# Redesigning a nanobody against a Shinella DUF982 protein

The target is a DUF982 domain-containing protein from Shinella.

Target sequence: MPTTHWNRKLGILLPGALRPRFIEDIGNAMYVLAELWPVTYGKAYQRALAFCARALEGRGSAVRARLAFIAAAREARVQIVS

Starting nanobody, numbered sequentially along the chain: DVQLQESGGGSVQAGGSLTLSCTASGLTGRILLSGWYRQAPGKERELIATIFVAGYIFYKDSVQGRFIITRDNTGDNTKSTVTLQMNRLKPEDTAVYYCNTLVGGTYERTWGQGTRVTVSS

Folding the sequences together gives this model.
């Protein structure tokens, strides 16, 4: 699949969730950032939105969007369980 | 400053259809997403549909198949219109419907003032 899909899914545990959520579609990653994320601020958060948006538009790297999402998770203290 | 204008609300009987519109003006950057939320009396506001940059779409399960979100950027990057076509309406769809937009650069969300939808049995 092209630049909107990660080769390996990324697991995260959102605050209050009983089970991990696994993400490999960048559209779903943007949904998680926009609607389920514990914060709506932060430099890594904004970069994750920007890189995911650019990847969805075909103007960016899926790999860089994944790395930016991971940095946003670390910033927000969202656990990664891949 | 980004401003949102909703329209299209009203009253219909169950089984009917309505089309909501949300026009964004004063855009300071690229729209990353636009969404429709609703709030029924005594309930929390809930997301029902989102359209992202590049046309990716998410629907809440309860409206999937009945509601259709679309975006029209008629070549003027200073304005954008997002519509929500609501079909096969049910009394449980009665709520105030809000549009919301996230714009890059500032990464601030802007909310509309809401438009009321009433579905009677």
């Amino acid at each position: 699949m092209p630049t909107t899909h990660w080769n390996r899914k990324l697991g995260i545990l959102l605050p209050g969730a009983l089970r991990p959520r696994f993400i490999e579609d960048i559209g779903n990653a943007m949904y998680v950032l926009a609607e389920l994320w514990p914060v709506t601020y932060g430099k890594a958060y904004q970069r994750a939105l920007a890189f995911c948006a650019r990847a969805l538009e075909g103007r960016g790297s899926a790999v860089r969007a994944r790395l930016a999402f991971i940095a946003a998770a670390r910033e927000a203290r969202v656990q990664i369980v891949s | 400053d980004v401003q949102l204008q909703e329209s299209g609300g009203g009253s219909v009987q169950a089984g009917g259809s309505l089309t909501l519109s949300c026009t964004a003006s004063g855009l300071t950057g690229r729209i990353l997403l636009s969404g429709w939320y609703r709030q029924a009396p005594g309930k929390e506001r809930e997301l029902i549909a989102t359209i992202f940059v590049a046309g990716y779409i998410f629907y809440k399960d309860s409206v999937q198949g009945r509601f259709i979100i679309t975006r029209d950027n008629t070549g003027d990057n200073t304005k954008s219109t997002v519509t929500l076509q609501m079909n096969r309406l049910k009394p449980e769809d009665t709520a105030v419907y809000y549009c919301n937009t996230l714009v890059g650069g500032t990464y601030e969300r802007t909310w509309g003032q809401g438009t009321r939808v009433t579905v009677s049995s």

Every structure and binding change here comes from a prediction, and none from a laboratory measurement.

## Trial 1: V53F, Y56L, F58M and R109H

We begin with V53F, Y56L and F58M in CDR2 and R109H in CDR3, and predicted binding is much weaker. In the starting design, our first template, binder Val53 rests against target Ala53 and Glu57, Tyr56 hydrogen-bonds to target Thr4, Phe58 lies on target Tyr31, and Arg109 forms a salt bridge with target Glu35. The variant has no reliable placement, so we cannot tell which disturbance matters.

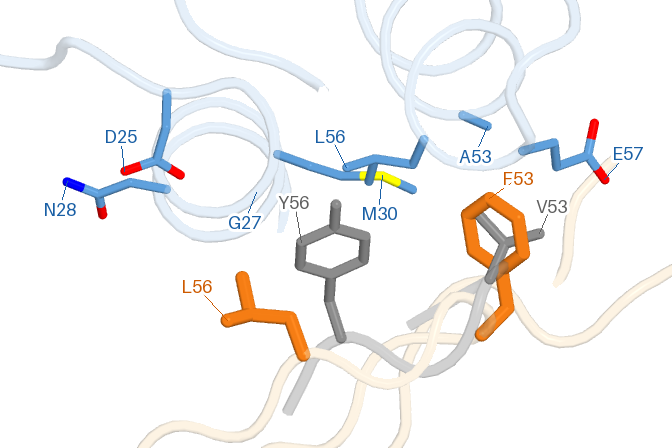
V53F and Y56L near target Asp25, Ala53, Leu56 and Glu57, with old side chains in gray, new ones in orange and target residues in blue. The close-ups each come from a single predicted structure, whose polar contacts are dashed; the text follows the consensus of the predictions, so the two can differ.

## Trial 2: F52G and V53W

With F52G and V53W in CDR2, we expect a far weaker binder. Glycine removes the ring that covers target Met30 and Tyr31, while tryptophan puts a bulky ring where valine meets the target helix at Ala53. The model cannot settle on a pose. A cavity beside an overfilled site is a plausible reason.

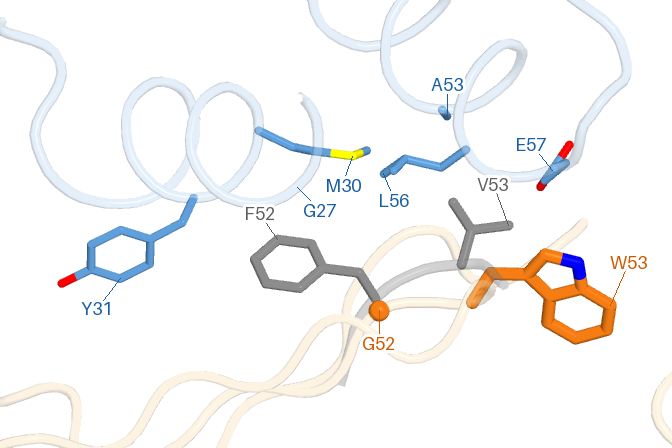
V53W and F52G with target Met30, Tyr31, Ala53 and Glu57.

## Trial 3: Y56F and L102W

Pairing Y56F in CDR2 with L102W in CDR3 is expected to reduce affinity sharply. Phenylalanine lacks the hydroxyl that tyrosine can offer target Thr4, and tryptophan is much larger than the leucine lying against target Leu49. Either could be costly, but no dependable structure emerges to separate them.

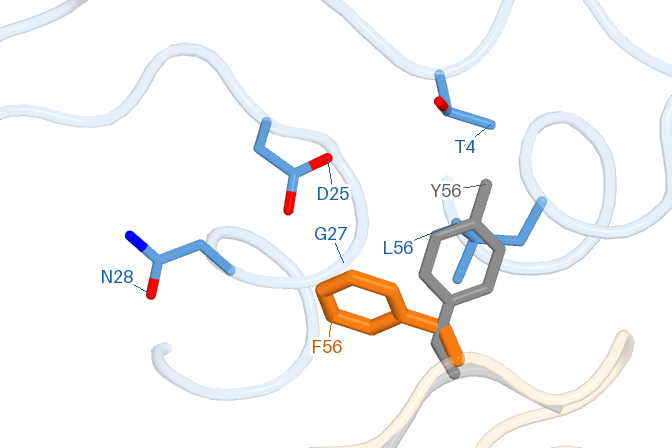
Y56F with target Thr4, Asp25 and Leu56.

## Trial 4: F58Y and T106R

For F58Y in CDR2 and T106R in CDR3, the predicted effect is negative. The new tyrosine lies on target Tyr31, as phenylalanine did. Binder Thr106 only grazed target Gln46, and arginine finds no lasting partner. Binder Leu32 even gains packing with target Met30, so the contacts do not explain the decline.

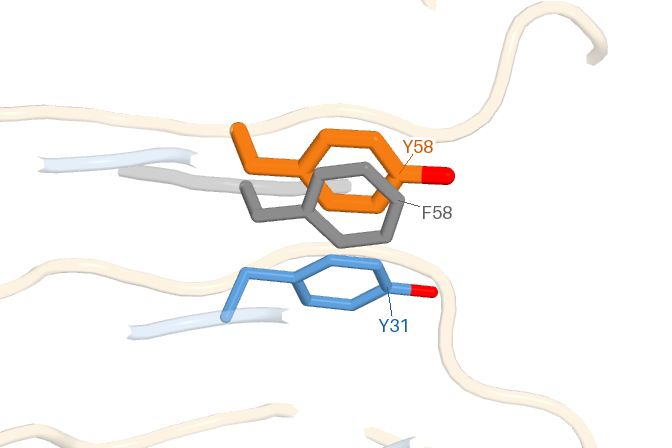
F58Y beside target Tyr31.

## Trial 5: R30I and F58H

Next come R30I in CDR1 and F58H in CDR2, and predicted binding is weaker. Isoleucine gives up the arginine's salt bridge to target Glu57, though it also removes a positive charge near target Arg59. Histidine offers target Tyr31 a smaller, more polar ring. The pose is uncertain, and neither substitution can be singled out.

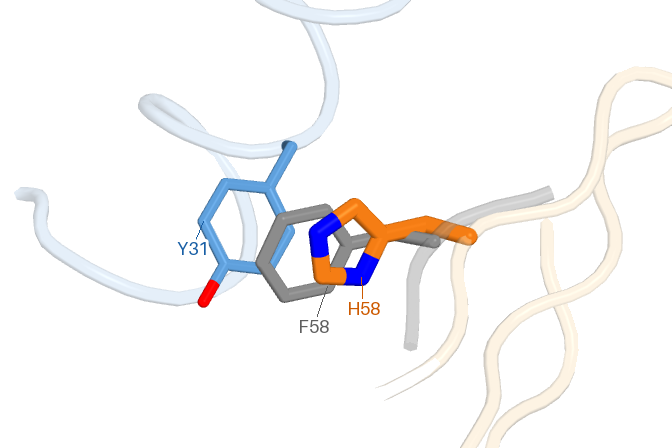
F58H beside target Tyr31.

## Trial 6: F52Y, Y56W, F58H and Y107F

Now take F52Y, Y56W and F58H in CDR2, with Y107F in CDR3. This combination is expected to enhance affinity, and it becomes the template.

Look at binder position 56. Tyrosine contacted target Thr4 and Leu56, whereas tryptophan hydrogen-bonds to target Asp25 and lies over Gly27 and Asn28. An indole suits such a spot, since its NH can donate to a carboxylate and glycine leaves room for a broad ring. The other new rings keep their predecessors' target partners: Tyr52 has Met30 and Tyr31, His58 has Tyr31, and Phe107 has Gln46 and Leu49. Framework Tyr37 also gains packing against target Glu35. Tryptophan is a tempting explanation, but the credit belongs to the set.

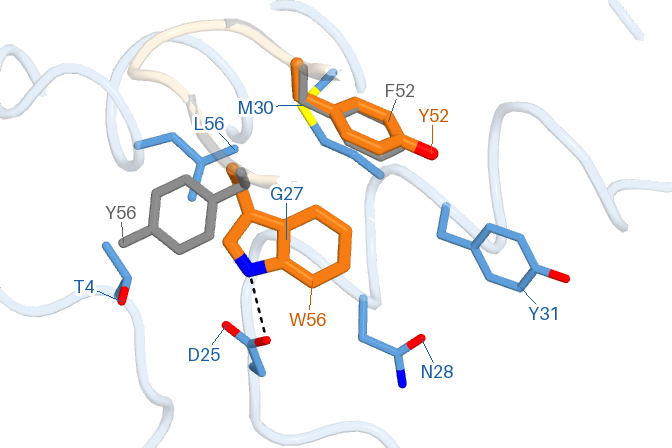
Y56W and F52Y with target Thr4, Asp25, Gly27, Asn28, Met30 and Tyr31.

## Trial 7: L32F and W56Y

L32F in CDR1 with W56Y in CDR2 gives what is expected to be a weaker binder. Phenylalanine presses against target Leu49, Ala50 and Ala53, in an area leucine only brushed. Tyrosine keeps the hydrogen bond to target Asp25 but loses Asn28, and binder Tyr37 loses its packing on target Glu35. The smaller ring at 56 may be responsible, or Phe32 may crowd the interface.

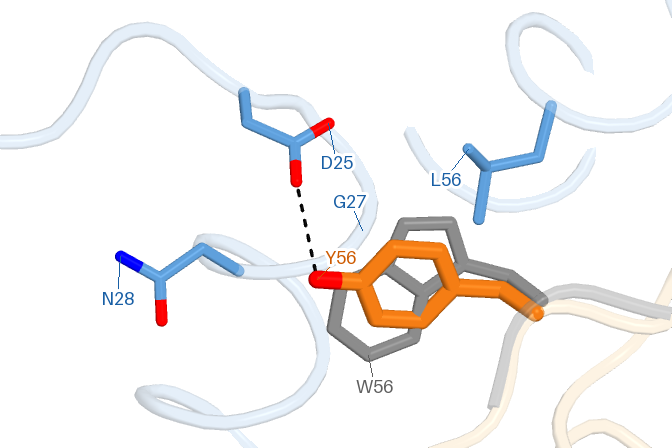
W56Y with target Asp25, Gly27, Asn28 and Leu56.

## Trial 8: A54T

We try A54T alone in CDR2, and predicted binding is far weaker. The alanine's methyl group sits against target Leu56, and with threonine the model finds no convincing arrangement. We can infer that this spot has little room for a branched, partly polar side chain.

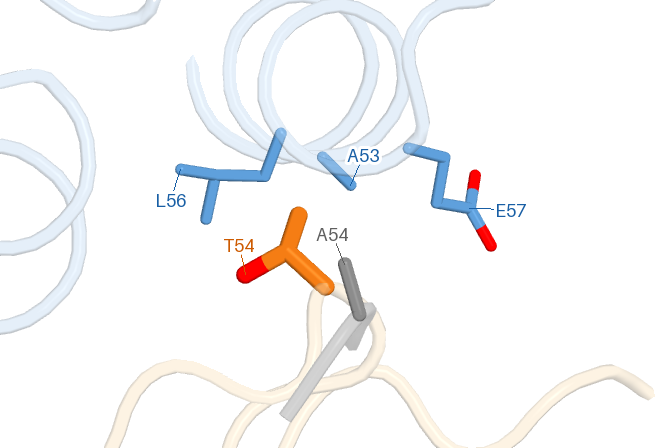
A54T laid onto the template's pose, with target Ala53, Leu56 and Glu57.

## Trial 9: L33R and V103L

The predicted effect of L33R in CDR1 and V103L in CDR3 is positive, so both enter the template. Binder Leu33 scarcely reached target Ala34, while arginine forms a salt bridge with target Glu35. Its neighbors rearrange: Tyr52 gains a hydrogen bond to Glu35 and packing on Ala34, Tyr37 loses its Glu35 packing, and Arg109 trades its own Glu35 salt bridge for contact with target Thr40.

Notice that the glutamate has simply changed arginine partners. Binder position 103 has no stable target contact before or after, and this trial cannot divide the credit.

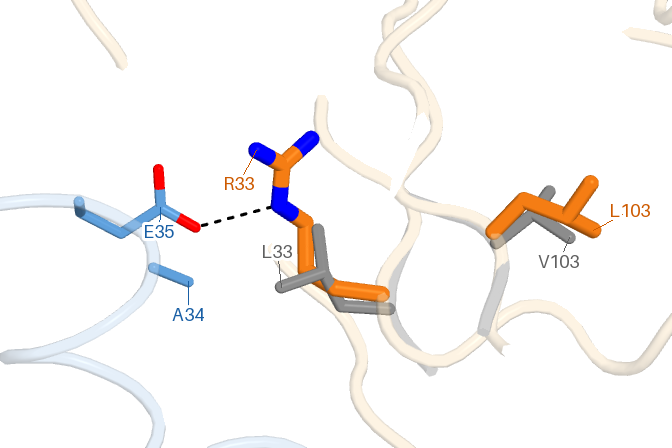
L33R and V103L with target Ala34 and Glu35.

## Trial 10: R30D and G55N

With R30D in CDR1 and G55N in CDR2, predicted binding is stronger, and we carry both forward. Arg30 paired with target Glu57 but also sat near the like charge of target Arg59. Aspartate keeps no regular contact with the target, and neither residue at binder position 55 does. Relief of repulsion or a change in loop shape might help, though no new contact accounts for the gain.

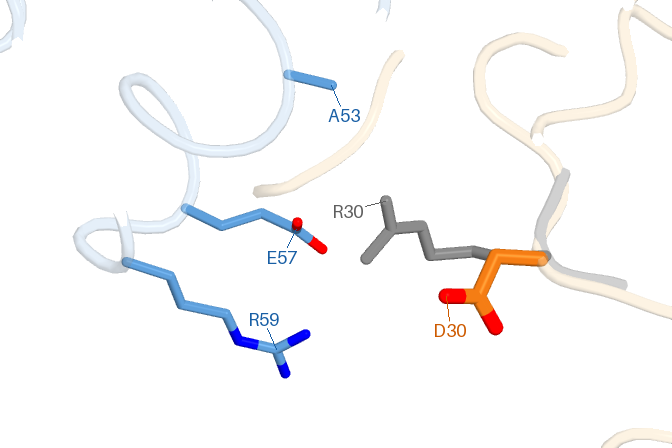
R30D with target Ala53, Glu57 and Arg59.

## Trial 11: L32I, V53A, L102E and T106Y

Here L32I, V53A, L102E and T106Y span all three CDRs, and they are expected to reduce affinity greatly. Alanine shortens the valine that meets target Ala53, Leu56 and Glu57, and glutamate puts a charge where leucine touched target Leu49. Both changes could spoil nonpolar packing, while binder Leu32 and Thr106 had little or no contact to lose. Without a trustworthy pose, this remains inference.

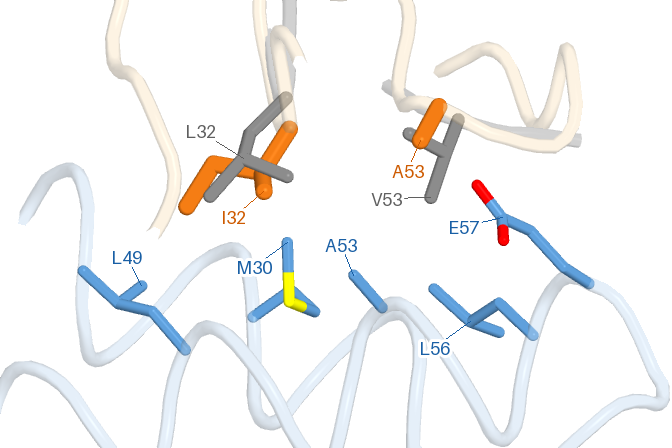
V53A and L32I with target Met30, Leu49, Ala53, Leu56 and Glu57.

## Trial 12: T50N and R109Q

T50N in CDR2 and R109Q in CDR3 leave predicted binding essentially unchanged, and we keep the template. Either residue at binder position 50 only skims target Tyr31 and Glu35. Glutamine loses the arginine's hydrogen bonds to target Tyr45 and the Ala34 backbone. Meanwhile, binder Tyr52 loses its bond to target Glu35, and Tyr37 regains packing there. Arg109 seems dispensable in this setting, perhaps because binder Arg33 already pairs with the glutamate.

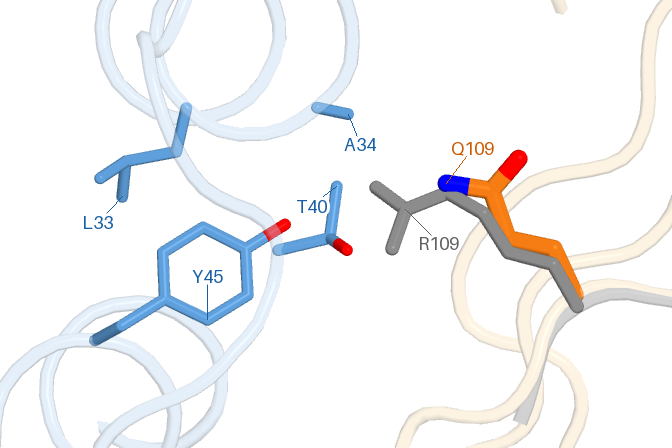
R109Q with target Ala34, Thr40 and Tyr45.

## Trial 13: R33L

R33L restores the original CDR1 leucine. The variant is expected to be a stronger binder and becomes the template. Leucine only brushes target Ala34, and the salt bridge to target Glu35 passes back to binder Arg109. Tyr37 packs against Glu35 again, while Tyr52 lets go of Ala34 and Glu35, and Arg109 leaves target Thr40.

The glutamate appears better served by this arrangement. That also hints that V103L helped in trial 9, although the template has changed in between.

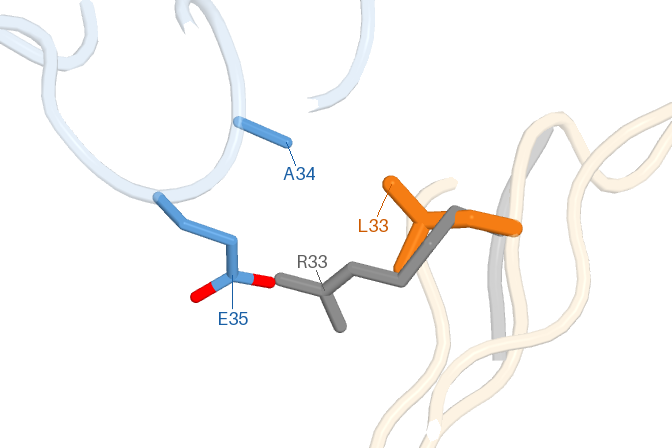
R33L with target Ala34 and Glu35.

## Trial 14: L32D, A54L, L102I and F107Y

For L32D in CDR1, A54L in CDR2, and L102I and F107Y in CDR3, the predicted effect is strongly negative. Aspartate brings a charge near target Met30, Leu49 and Ala53, and leucine adds bulk against target Leu56 and Glu57. The CDR3 changes alter both side chains resting on target Leu49. No pose is well supported, but crowding at binder position 54 would agree with trial 8.

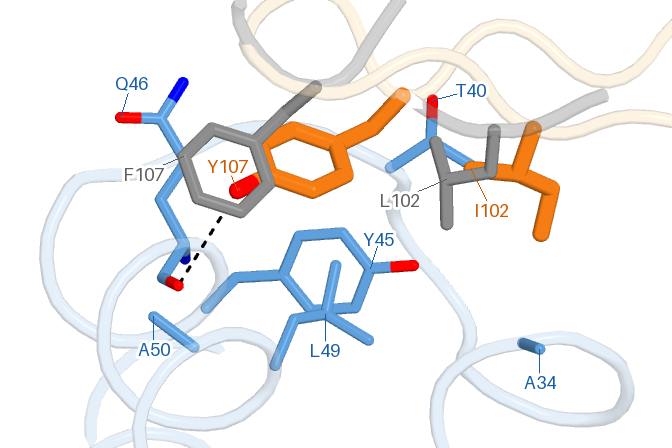
F107Y and L102I with target Tyr45, Gln46, Leu49 and Ala50.

## Trial 15: A54M and F107I

When we combine A54M in CDR2 with F107I in CDR3, predicted binding is much weaker. Methionine retains target Glu57 but loses the Leu56 contact that alanine made. Isoleucine keeps target Gln46 and Leu49 and exchanges Ala50 for Tyr45, while binder Leu102 comes away from Leu49. Packing seems to loosen around both target leucines, and either substitution could contribute.

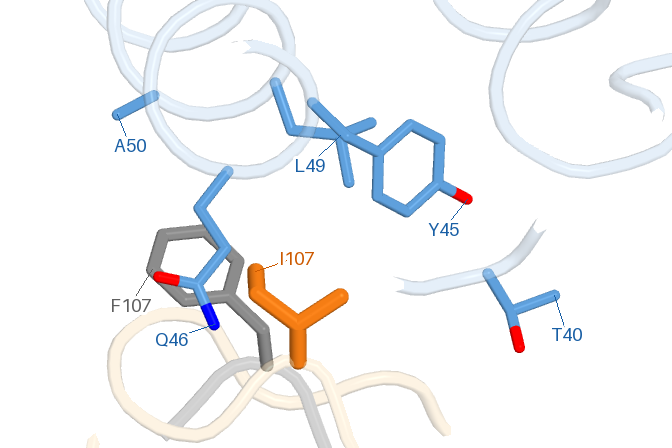
F107I with target Tyr45, Gln46, Leu49 and Ala50.

## Trial 16: Y52E and W56M

Y52E and W56M, both in CDR2, are expected to give a far weaker binder. Glutamate still meets target Met30 and Tyr31, adding Gly27 and a hydrogen bond to the Tyr31 backbone. Methionine keeps only target Gly27, losing the tryptophan's bond to Asp25 and its reach across Asn28, Tyr31 and Leu56.

Elsewhere, binder Thr50 replaces Tyr37 in packing on target Glu35, and binder Asp30 approaches the like charge of target Glu57. The new contacts apparently cannot make up for the missing aromatic surface.

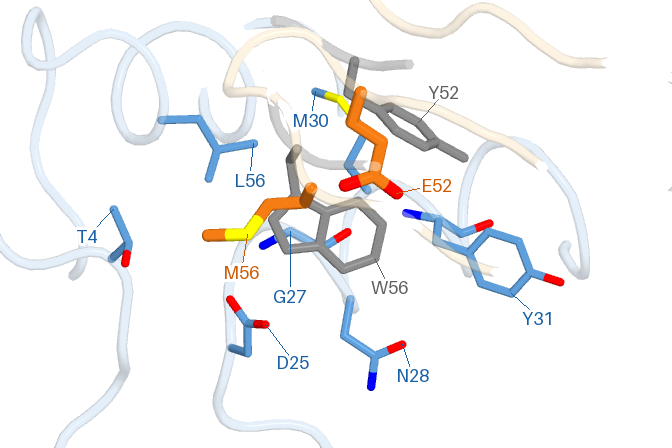
W56M and Y52E with target Asp25, Gly27, Asn28, Met30, Tyr31 and Leu56.

## Trial 17: T28V and W56Y

T28V in CDR1 together with W56Y in CDR2 is expected to reduce affinity. Binder position 28 has no persistent target contact either way. Tyrosine hydrogen-bonds to target Asp25 and the Asn28 backbone and lies against Asp25 and Gly27, but it no longer covers target Tyr31 or Leu56. As in trial 7, this suggests that the breadth of the tryptophan matters, although a second substitution is again present.

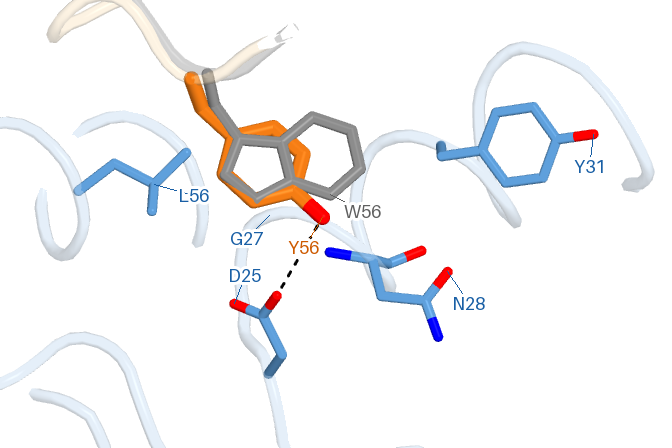
W56Y with target Asp25, Gly27, Asn28, Tyr31 and Leu56.

## Trial 18: L102N

With L102N alone in CDR3, predicted binding is much weaker. The leucine rested on target Leu49, and the asparagine variant cannot be placed with confidence. An amide is similar in size but needs hydrogen-bond partners, which a leucine side chain cannot supply. The likely cost is the loss of that hydrophobic contact.

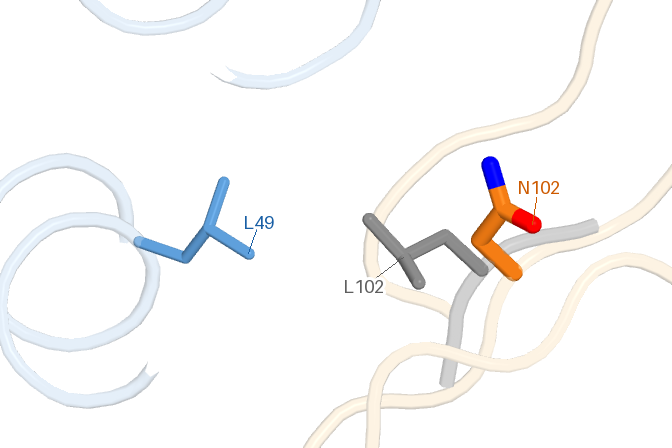
L102N beside target Leu49.

## What this target wants from a binder

The best design overall comes from trial 13. It carries R30D, F52Y, G55N, Y56W, F58H, V103L and Y107F, its interface is modelled with confidence, and its predicted binding is much stronger than at the start.

Final sequence: DVQLQESGGGSVQAGGSLTLSCTASGLTGDILLSGWYRQAPGKERELIATIYVANWIHYKDSVQGRFIITRDNTGDNTKSTVTLQMNRLKPEDTAVYYCNTLLGGTFERTWGQGTRVTVSS

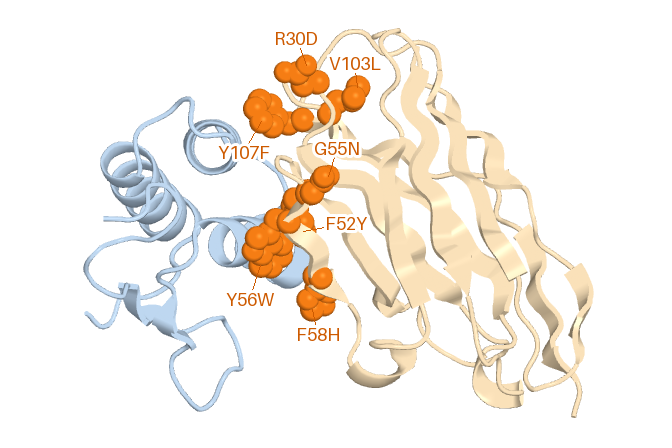
The final complex, with the target in pale blue, the binder in pale orange and the side chains that differ from the start as orange spheres.

In CDR2, the predictions favor aromatic rings: Tyr52 on target Met30 and Tyr31, His58 on Tyr31, and Trp56 spread over target Gly27, Asn28, Tyr31 and Leu56 while hydrogen-bonding to Asp25. Between them, they favor compact nonpolar side chains, Val53 and Ala54, against the target helix bearing Leu56 and Glu57.

In CDR3, they favor hydrophobic cover for target Leu49, from Leu102 and Phe107. Target Glu35 is best met by framework Tyr37 and Leu47 and a salt bridge from Arg109, with leucine preferred to a competing arginine at binder position 33. Asp30, Asn55 and Leu103 arrive in favorable pairs of substitutions but have no clear interface role.

The clearest things to avoid are threonine at binder position 54 and asparagine at 102, each tested alone. Combined substitutions also argue against other bulky residues at 54, resizing Val53, shrinking Trp56, or removing the rings at 52 and 107. On this surface, the predictions generally favor close, well-matched packing over an extra salt bridge or hydrogen bond.